Client: My target is a serine/threonine protein kinase from Intrasporangiaceae, possibly just one domain of it: MNRTRILTVTASAATCLGLAVAGAAPAAASSPVLTFKDSAGHVVAKAWYDDLTDNLCAVSYRDGKTITAQIGPSSGSGISRTVVHSGFGKPRSCTGNLSIPEDKSYWMYVKFASQPSKDTTFYT

My starting design is a nanobody of 114 residues: QVQLQESGGGLVQAGGSLRLSCAASGSDVSGYIMGWYRQAPGKQREFVAISIGDYSLYAGSVKGRFTISRDNAKNTVYLQMNSLEPEDTAVYYCNVLEGDVNYWGQGTQVTVSA

Structure prediction before any mutation:
Amino acid sequence: MNRTRILTVTASAATCLGLAVAGAAPAAASSPVLTFKDSAGHVVAKAWYDDLTDNLCAVSYRDGKTITAQIGPSSGSGISRTVVHSGFGKPRSCTGNLSIPEDKSYWMYVKFASQPSKDTTFYT
Amino acid sequence: QVQLQESGGGLVQAGGSLRLSCAASGSDVSGYIMGWYRQAPGKQREFVAISIGDYSLYAGSVKGRFTISRDNAKNTVYLQMNSLEPEDTAVYYCNVLEGDVNYWGQGTQVTVSA
């Protein structure tokens, strides 16, 4: 049986010289969500863009631990916005309807407490 | 109010390198998002690189070739551009985002000849 060759299959997409790039962005007109977890795997904060309502939102489930979410245009002109939330039983923080035109690309950056920051792009 | 001045653009052959600089004045920008955008003739301005604190993000077309950095003591952001291609030809704009407010420089021309 030739099961040991599993280790050699990793090179199937290796044209990229070992450059590990997450974010081969399919043009998904989706609502991106970035989550943060504690060491036990529980979600302790999240931020998202809701393409149905054109809202940027964030929530922290840890009192005094702040989540900050920002978006800006990746191409053309566009809207830049920031939301901040620090828990304390408050409802999630949202921008309200941003009225972003269709077919625009945006970057989204999220920072939570001392955890490594995350980013993504999305298409409206 | 923030004012931005780009420099370091020019003409370079494909495969070459340039380093762009953007000096900010009028306010300390060390706590703000800074970045680089570019606009080729007849195209919309597009994202190139963003510096947010210690985090950097890049457009896919420049990742691995371009590096954004900042010197907060000099109130300055840099773009190191390596392995330049003719498709990188554009006016490059410095950007500072203070909350929801964008500040833009006047731009610096980069021309990459084949």
């Amino acid at each position: 049986m030739n099961r040991t060759r599993i280790l050699t299959v990793t090179a199937s997409a290796a044209t990229c010289l070992g450059l590990a790039v997450a974010g081969a962005a399919p043009a998904a007109a989706s609502s991106p969500v970035l989550t943060f977890k504690d060491s036990a795997g529980h979600v302790v904060a999240k931020a998202w863009y809701d393409d149905l309502t054109d809202n940027l939102c964030a929530v922290s489930y840890r009192d005094g631990k702040t989540i900050t979410a920002q978006i800006g245009p990746s191409s053309g002109s566009g809207i830049s916005r920031t939301v901040v939330h620090s828990g304390f039983g408050k409802p999630r923080s949202c921008t309200g309807n941003l009225s972003i035109p269709e077919d625009k690309s945006y970057w989204m950056y999220v920072k939570f407490a001392s955890q490594p920051s995350k980013d993504t792009t999305f298409y409206t | 109010q923030v004012q931005l001045q780009e420099s370091g653009g020019g003409l370079v052959q494909a495969g070459g390198s340039l380093r762009l600089s953007c000096a900010a004045s009028g306010s300390d920008v060390s706590g703000y998002i800074m970045g680089w955008y570019r606009q080729a003739p007849g195209k919309q301005r597009e994202f190139v690189a963003i510096s947010i604190g210690d985090y950097s993000l890049y457009a896919g077309s420049v990742k691995g070739r371009f590096t954004i950095s900042r010197d907060n003591a000099k109130n300055t952001v840099y773009l190191q551009m390596n392995s330049l291609e003719p498709e990188d030809t554009a006016v490059y704009y410095c950007n500072v985002l203070e909350g929801d407010v964008n500040y833009w420089g006047q731009g610096t021309q980069v021309t990459v000849s084949a």

How does it sit on the target?

Consultant: The structures and binding effects are all computed rather than measured, so they may be mistaken. Numbering runs sequentially along each chain, without an antibody scheme.

The binder's framework residues Tyr37, Phe47 and Arg45 hydrogen-bond to the target backbone at Pro73, Ser74 and Gly76, respectively. In CDR2, Ile52 rests on target Tyr109, and Leu57 on target Trp107 and Asp119. Binder Tyr55 lies across target Tyr109, Ser117 and Asp119, with a hydrogen bond to Asp119. In CDR3, Leu97 meets target Ser80, and Asp100 forms a salt bridge with target Arg81.

Client: What does the replacement I50P do in the binder's CDR2?

Consultant: Computed binding goes down. Ile50 only grazes target Trp107, yet the mutant has no reliable placement on the target. Proline restricts the backbone and lacks an amide hydrogen, so it may distort CDR2. The starting design remains the current lead.

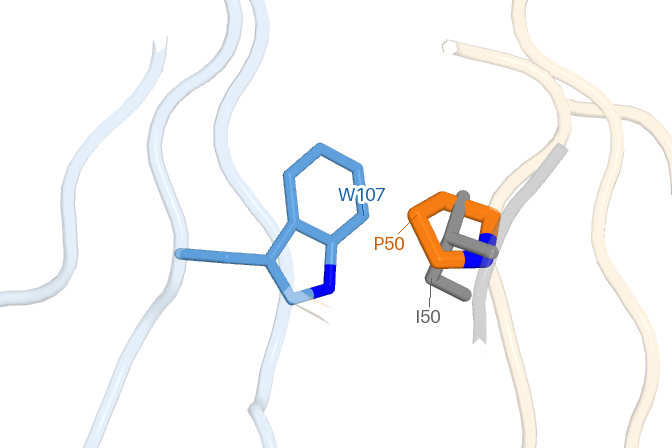
I50P beside target Trp107, with the old side chain gray, the new one orange and target residues blue. The close-ups each come from a single predicted structure, whose polar contacts are dashed; a bond that most other predictions lack is treated as absent in the text.

Client: And G53D, also in CDR2?

Consultant: That is a predicted gain. Gly53 has no lasting target contact, whereas Asp53 forms a salt bridge with target Lys111, and this charge pairing probably explains the improvement. Binder Arg45 also picks up a hydrogen bond to target Ser77. This mutant becomes the current lead.

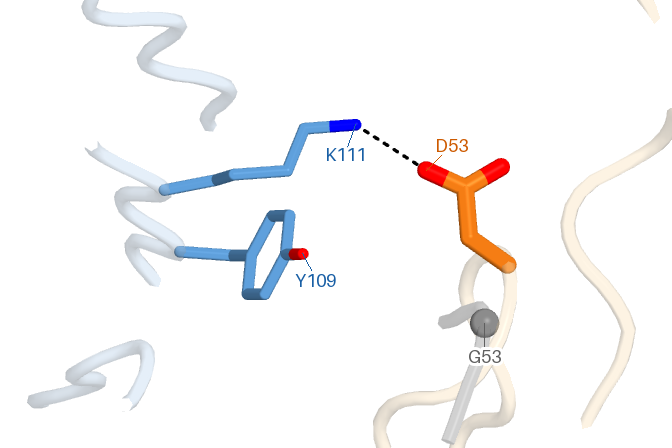
G53D with target Tyr109 and Lys111.

Client: What happens with I52V?

Consultant: The modelled interaction gets much weaker. In the current lead, Ile52 sits against target Trp107 and Tyr109; with valine, no dependable complex emerges. Being one carbon smaller, valine may fill the space against those rings less well in this design. Isoleucine stays.

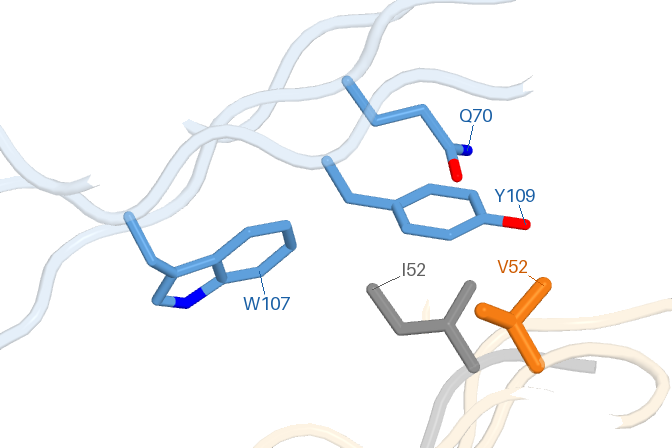
I52V with target Gln70, Trp107 and Tyr109.

Client: How does Y55H fare?

Consultant: It is predicted to bind far worse and is dropped. Tyr55 covers target Tyr109, Ser117 and Asp119 and hydrogen-bonds to that aspartate. The mutant's position is uncertain, but histidine's smaller ring and shorter reach plausibly make it hard to do both jobs.

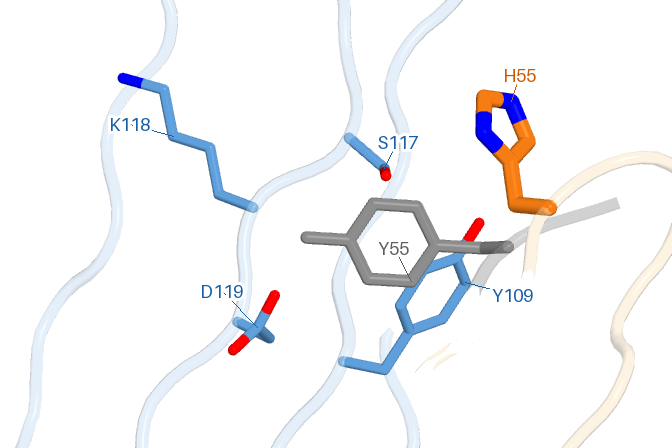
Y55H with target Tyr109, Ser117, Lys118 and Asp119.

Client: What about D100W in CDR3?

Consultant: A large predicted loss, so Asp100 stays. Its negative charge pairs with target Arg81, a salt bridge that bulky, neutral tryptophan cannot make. That may be the cause, although there is no trustworthy bound structure for the mutant.

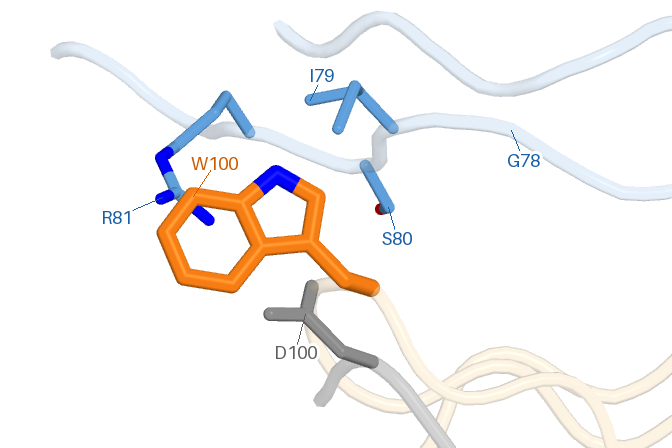
D100W with target Gly78, Ile79, Ser80 and Arg81.

Client: What comes of L57M in CDR2?

Consultant: Computed binding goes up. Methionine touches the same target residues as leucine, Trp107 and Asp119, while binder Tyr55 gains contact with target Lys118. The longer, more flexible side chain may settle more comfortably on this surface. The current lead is now G53D+L57M.

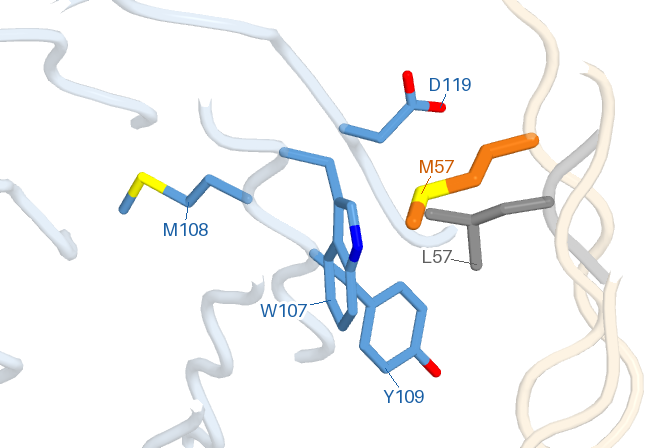
L57M with target Trp107, Met108, Tyr109 and Asp119.

Client: And the CDR2 combination Y55P+M57H+Y58S?

Consultant: The modelled interaction becomes far weaker, with no clear binding arrangement, and the mutant is set aside. Proline removes the Tyr55 ring and its hydrogen bond to target Asp119. Histidine puts a more polar group where Met57 meets target Trp107 and Asp119. Binder Tyr58 has no persistent target contact to lose. The blame cannot be assigned to any one replacement.

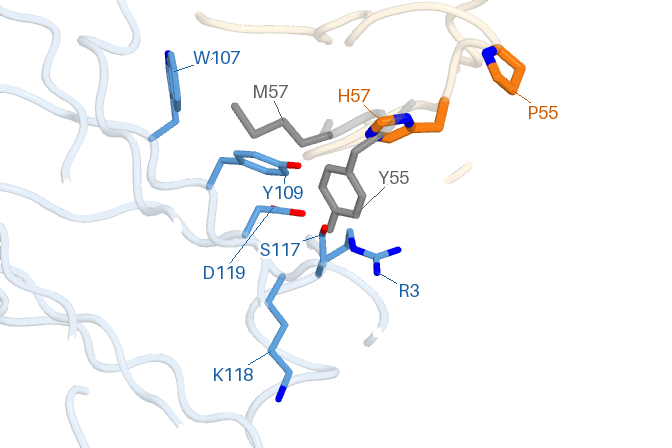
Y55P+M57H laid onto the earlier design's pose, with target Trp107, Tyr109, Ser117, Lys118 and Asp119.

Client: How about I50L+Y55F+Y58R?

Consultant: Computed binding falls sharply, so none of these is kept. Ile50 rests on target Trp107 in the current lead, and leucine changes the shape offered there. Phenylalanine retains the ring of Tyr55 without its hydrogen-bonding hydroxyl, and Arg58 adds a positive charge. Any of these could contribute, and the mutant cannot be placed well enough to show new contacts.

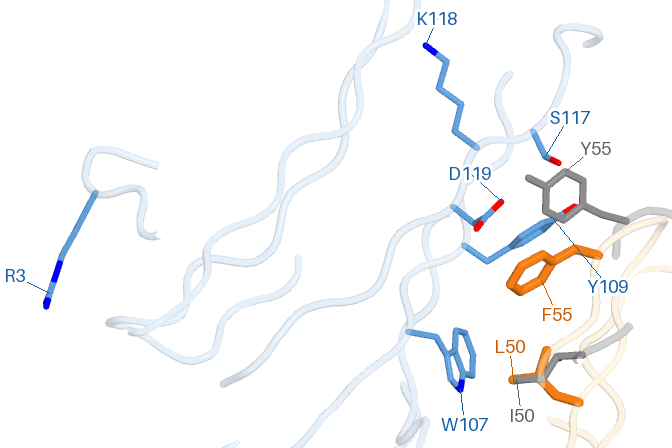
I50L+Y55F with target Trp107, Tyr109, Ser117, Lys118 and Asp119.

Client: What does I50Y do?

Consultant: This mutant is predicted to bind much worse. Isoleucine lies against target Trp107, but with tyrosine the binder finds no convincing position. The larger ring may be hard to accommodate among its present neighbours. The current lead is unchanged.

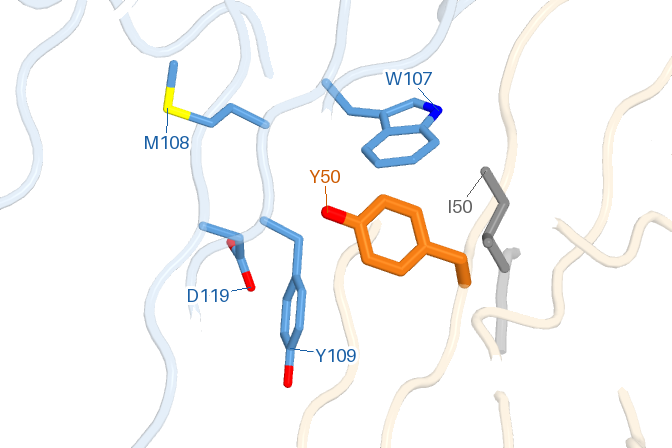
I50Y with target Trp107, Met108, Tyr109 and Asp119.

Client: And L97P in CDR3?

Consultant: The predicted loss is large, and leucine stays. Leu97 only brushes target Ser80 in the current lead, so that contact hardly explains why the mutant lacks a well-defined complex. Proline may instead disturb the backbone shape of CDR3.

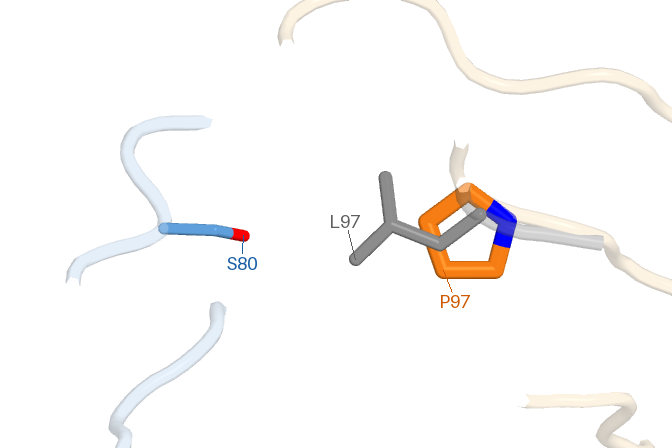
L97P laid onto the earlier design's pose, with target Ser80.

Client: What is the effect of N102H, further along CDR3?

Consultant: Computed binding is about the same. Histidine preserves asparagine's hydrogen bond to the backbone of target Gly76 and also leans against that residue. Binder Leu97 regains firmer contact with target Ser80, and binder Asp100 its salt bridge with target Arg81. These additions bring no clear benefit, so the current lead keeps Asn102.

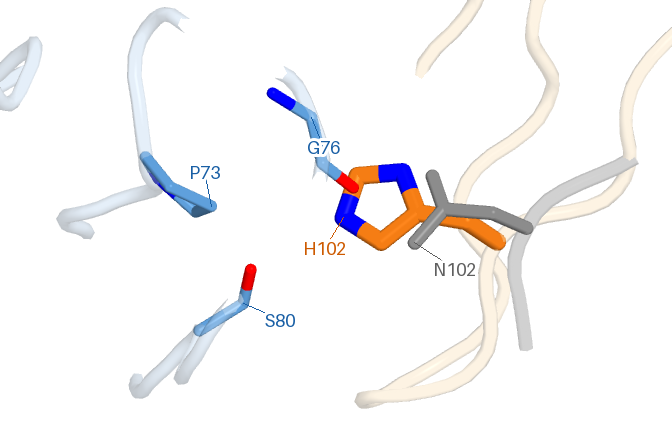
N102H with target Pro73, Gly76 and Ser80.

Client: What about I33L+I50Y+L97F, with a replacement in each CDR?

Consultant: The modelled interaction gets much stronger. Where Ile33 only skims target Gln70, Leu33 presses against Gln70 and Trp107. Tyr50 keeps the contact with target Trp107 that isoleucine makes. Phe97 extends leucine's faint touch on target Ser80 into contact with Gln70, Ser80, Arg81 and Trp107.

The framework adjusts too. Binder Tyr37 trades contacts with target Ser75 and Gly76 for hydrogen bonds to target Trp107 and the Pro73 backbone. Binder Gln44 gains a hydrogen bond to target Ser75, while binder Arg45 loses one to that serine's backbone.

All three new side chains meet target Trp107, suggesting that they enclose its ring together. None can take sole credit, and since I50Y alone is a large predicted loss, tyrosine appears to need one or both partners. All three join the current lead.

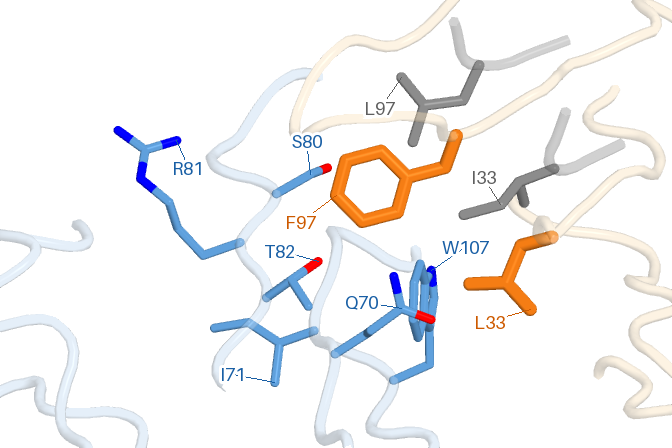
I33L+L97F with target Gln70, Ile71, Ser80, Arg81, Thr82 and Trp107.

Client: How does D100I fare on that design?

Consultant: It is predicted to bind far worse and is discarded. Asp100 now lies against target Arg81 and hydrogen-bonds to both the backbone and side chain of target Thr82. Isoleucine's hydrocarbon side chain cannot make those bonds, which may be why the mutant has no settled position.

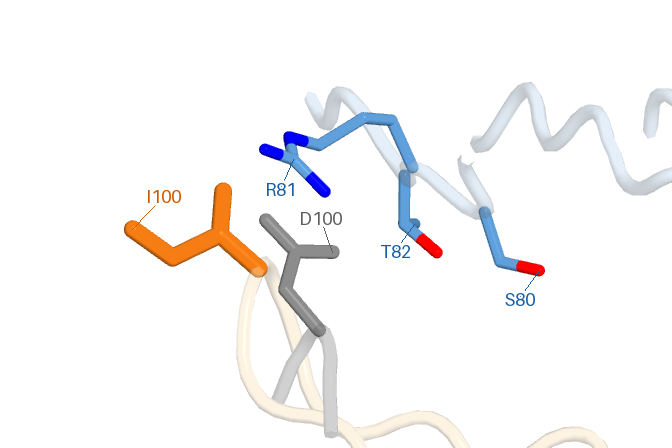
D100I with target Ser80, Arg81 and Thr82.

Client: And D100S?

Consultant: Computed binding drops steeply, and the bound arrangement is again unresolved. Serine can hydrogen-bond, but it is shorter than aspartate and uncharged. Taken with tryptophan and isoleucine, this suggests that the patch at target Arg81 and Thr82 prefers a carboxylate. Asp100 is retained.

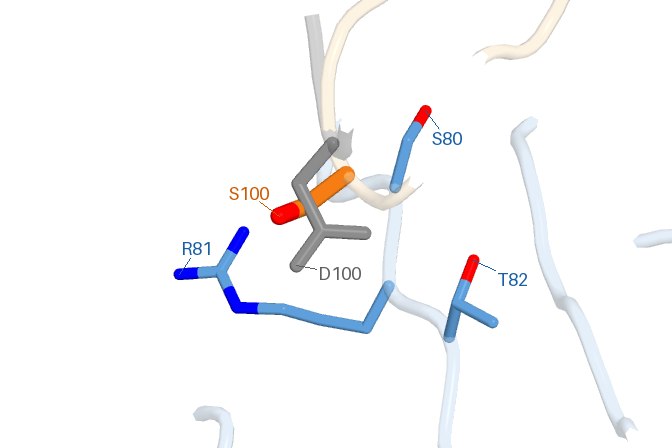
D100S with target Ser80, Arg81 and Thr82.

Client: What does I52V do in the current lead?

Consultant: The modelled interaction is essentially unchanged. Valine rests on target Tyr109 just as isoleucine does. In the earlier design, where this replacement is a large predicted loss, Ile52 also touches target Trp107. Other binder residues now surround that ring, which may make the extra carbon dispensable. With no gain, Ile52 stays.

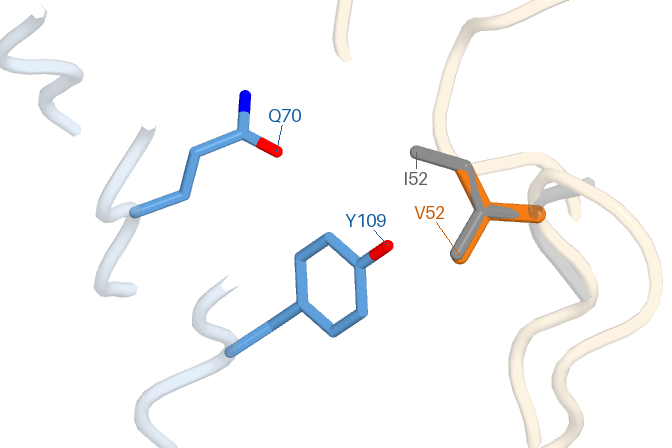
I52V with target Gln70 and Tyr109.

Client: What happens with F97Y?

Consultant: That gives a large predicted loss, so phenylalanine stays. Phe97 fits among target Gln70, Ser80, Arg81 and Trp107. Tyrosine adds only a hydroxyl, which might crowd the site or be buried without a partner. The mutant's placement is too uncertain to tell.

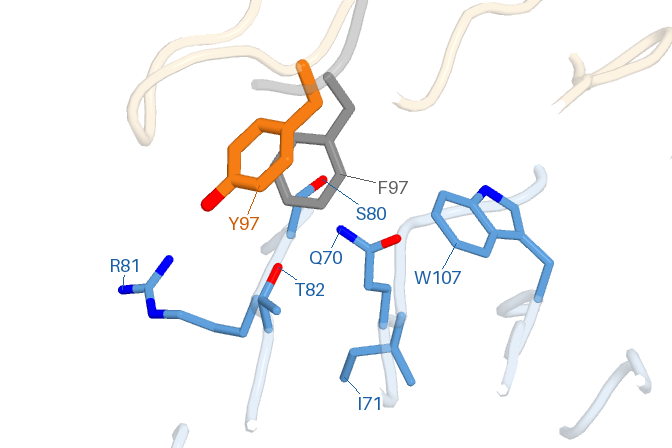
F97Y laid onto the earlier design's pose, with target Gln70, Ser80, Arg81 and Trp107.

Client: And D53G, restoring the starting residue?

Consultant: Computed binding goes down a long way. The salt bridge to target Lys111 disappears, and glycine makes no stable contact in its place. The binder also shifts, and its Asp100 loses a hydrogen bond to target Thr82. Asp53 therefore seems to help hold the wider interface in position, and it is kept.

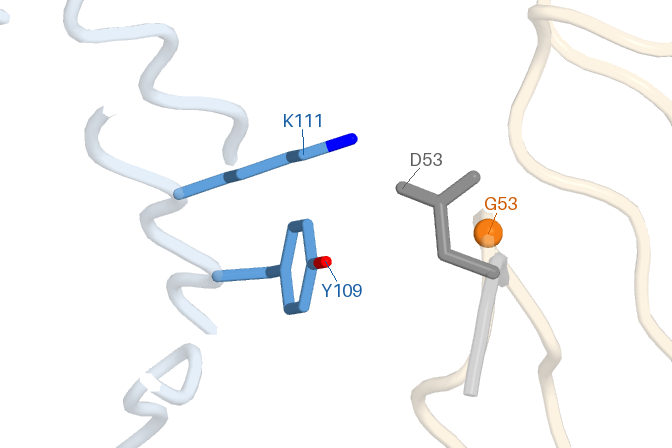
D53G with target Tyr109 and Lys111.

Client: Which design comes out best overall?

Consultant: It is I33L+I50Y+G53D+L57M+L97F, predicted to bind far better than the start, with a confidently modelled interface. Its sequence is: QVQLQESGGGLVQAGGSLRLSCAASGSDVSGYLMGWYRQAPGKQREFVAYSIDDYSMYAGSVKGRFTISRDNAKNTVYLQMNSLEPEDTAVYYCNVFEGDVNYWGQGTQVTVSA

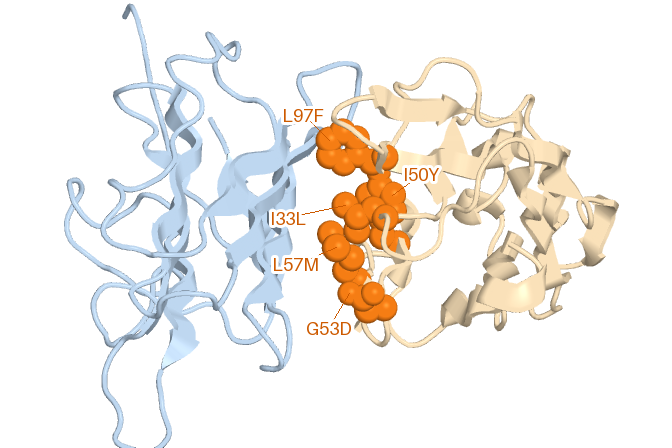
The whole final complex, with the target pale blue, the binder pale orange and the side chains that differ from the start as orange spheres.

Client: So what does this target want from a binder?

Consultant: The predictions favor hydrophobic and aromatic side chains gathered around target Trp107. Binder Leu33, Tyr50 and Phe97 supply them as a set, alongside Phe47 and a flexible Met57. Target Tyr109 takes a branched hydrophobic residue at binder position 52, where isoleucine is the safer choice. Tyrosine is favored at binder position 55, spanning target Tyr109 and Ser117 to Asp119 while hydrogen-bonding to Asp119.

Around that core, they favor aspartate at binder position 53, facing target Lys111, and at position 100, facing target Arg81 and Thr82. Framework residues Tyr37, Gln44, Arg45 and Phe47 hydrogen-bond along target Pro73 to Gly76, although no mutant tests them.

In the binder, the predictions argue against removing either aspartate, placing proline at 50 or 97, using histidine at 55 or adding a hydroxyl to Phe97. They also disfavor Tyr50 on its own, so side chains around target Trp107 are best judged together with their neighbours.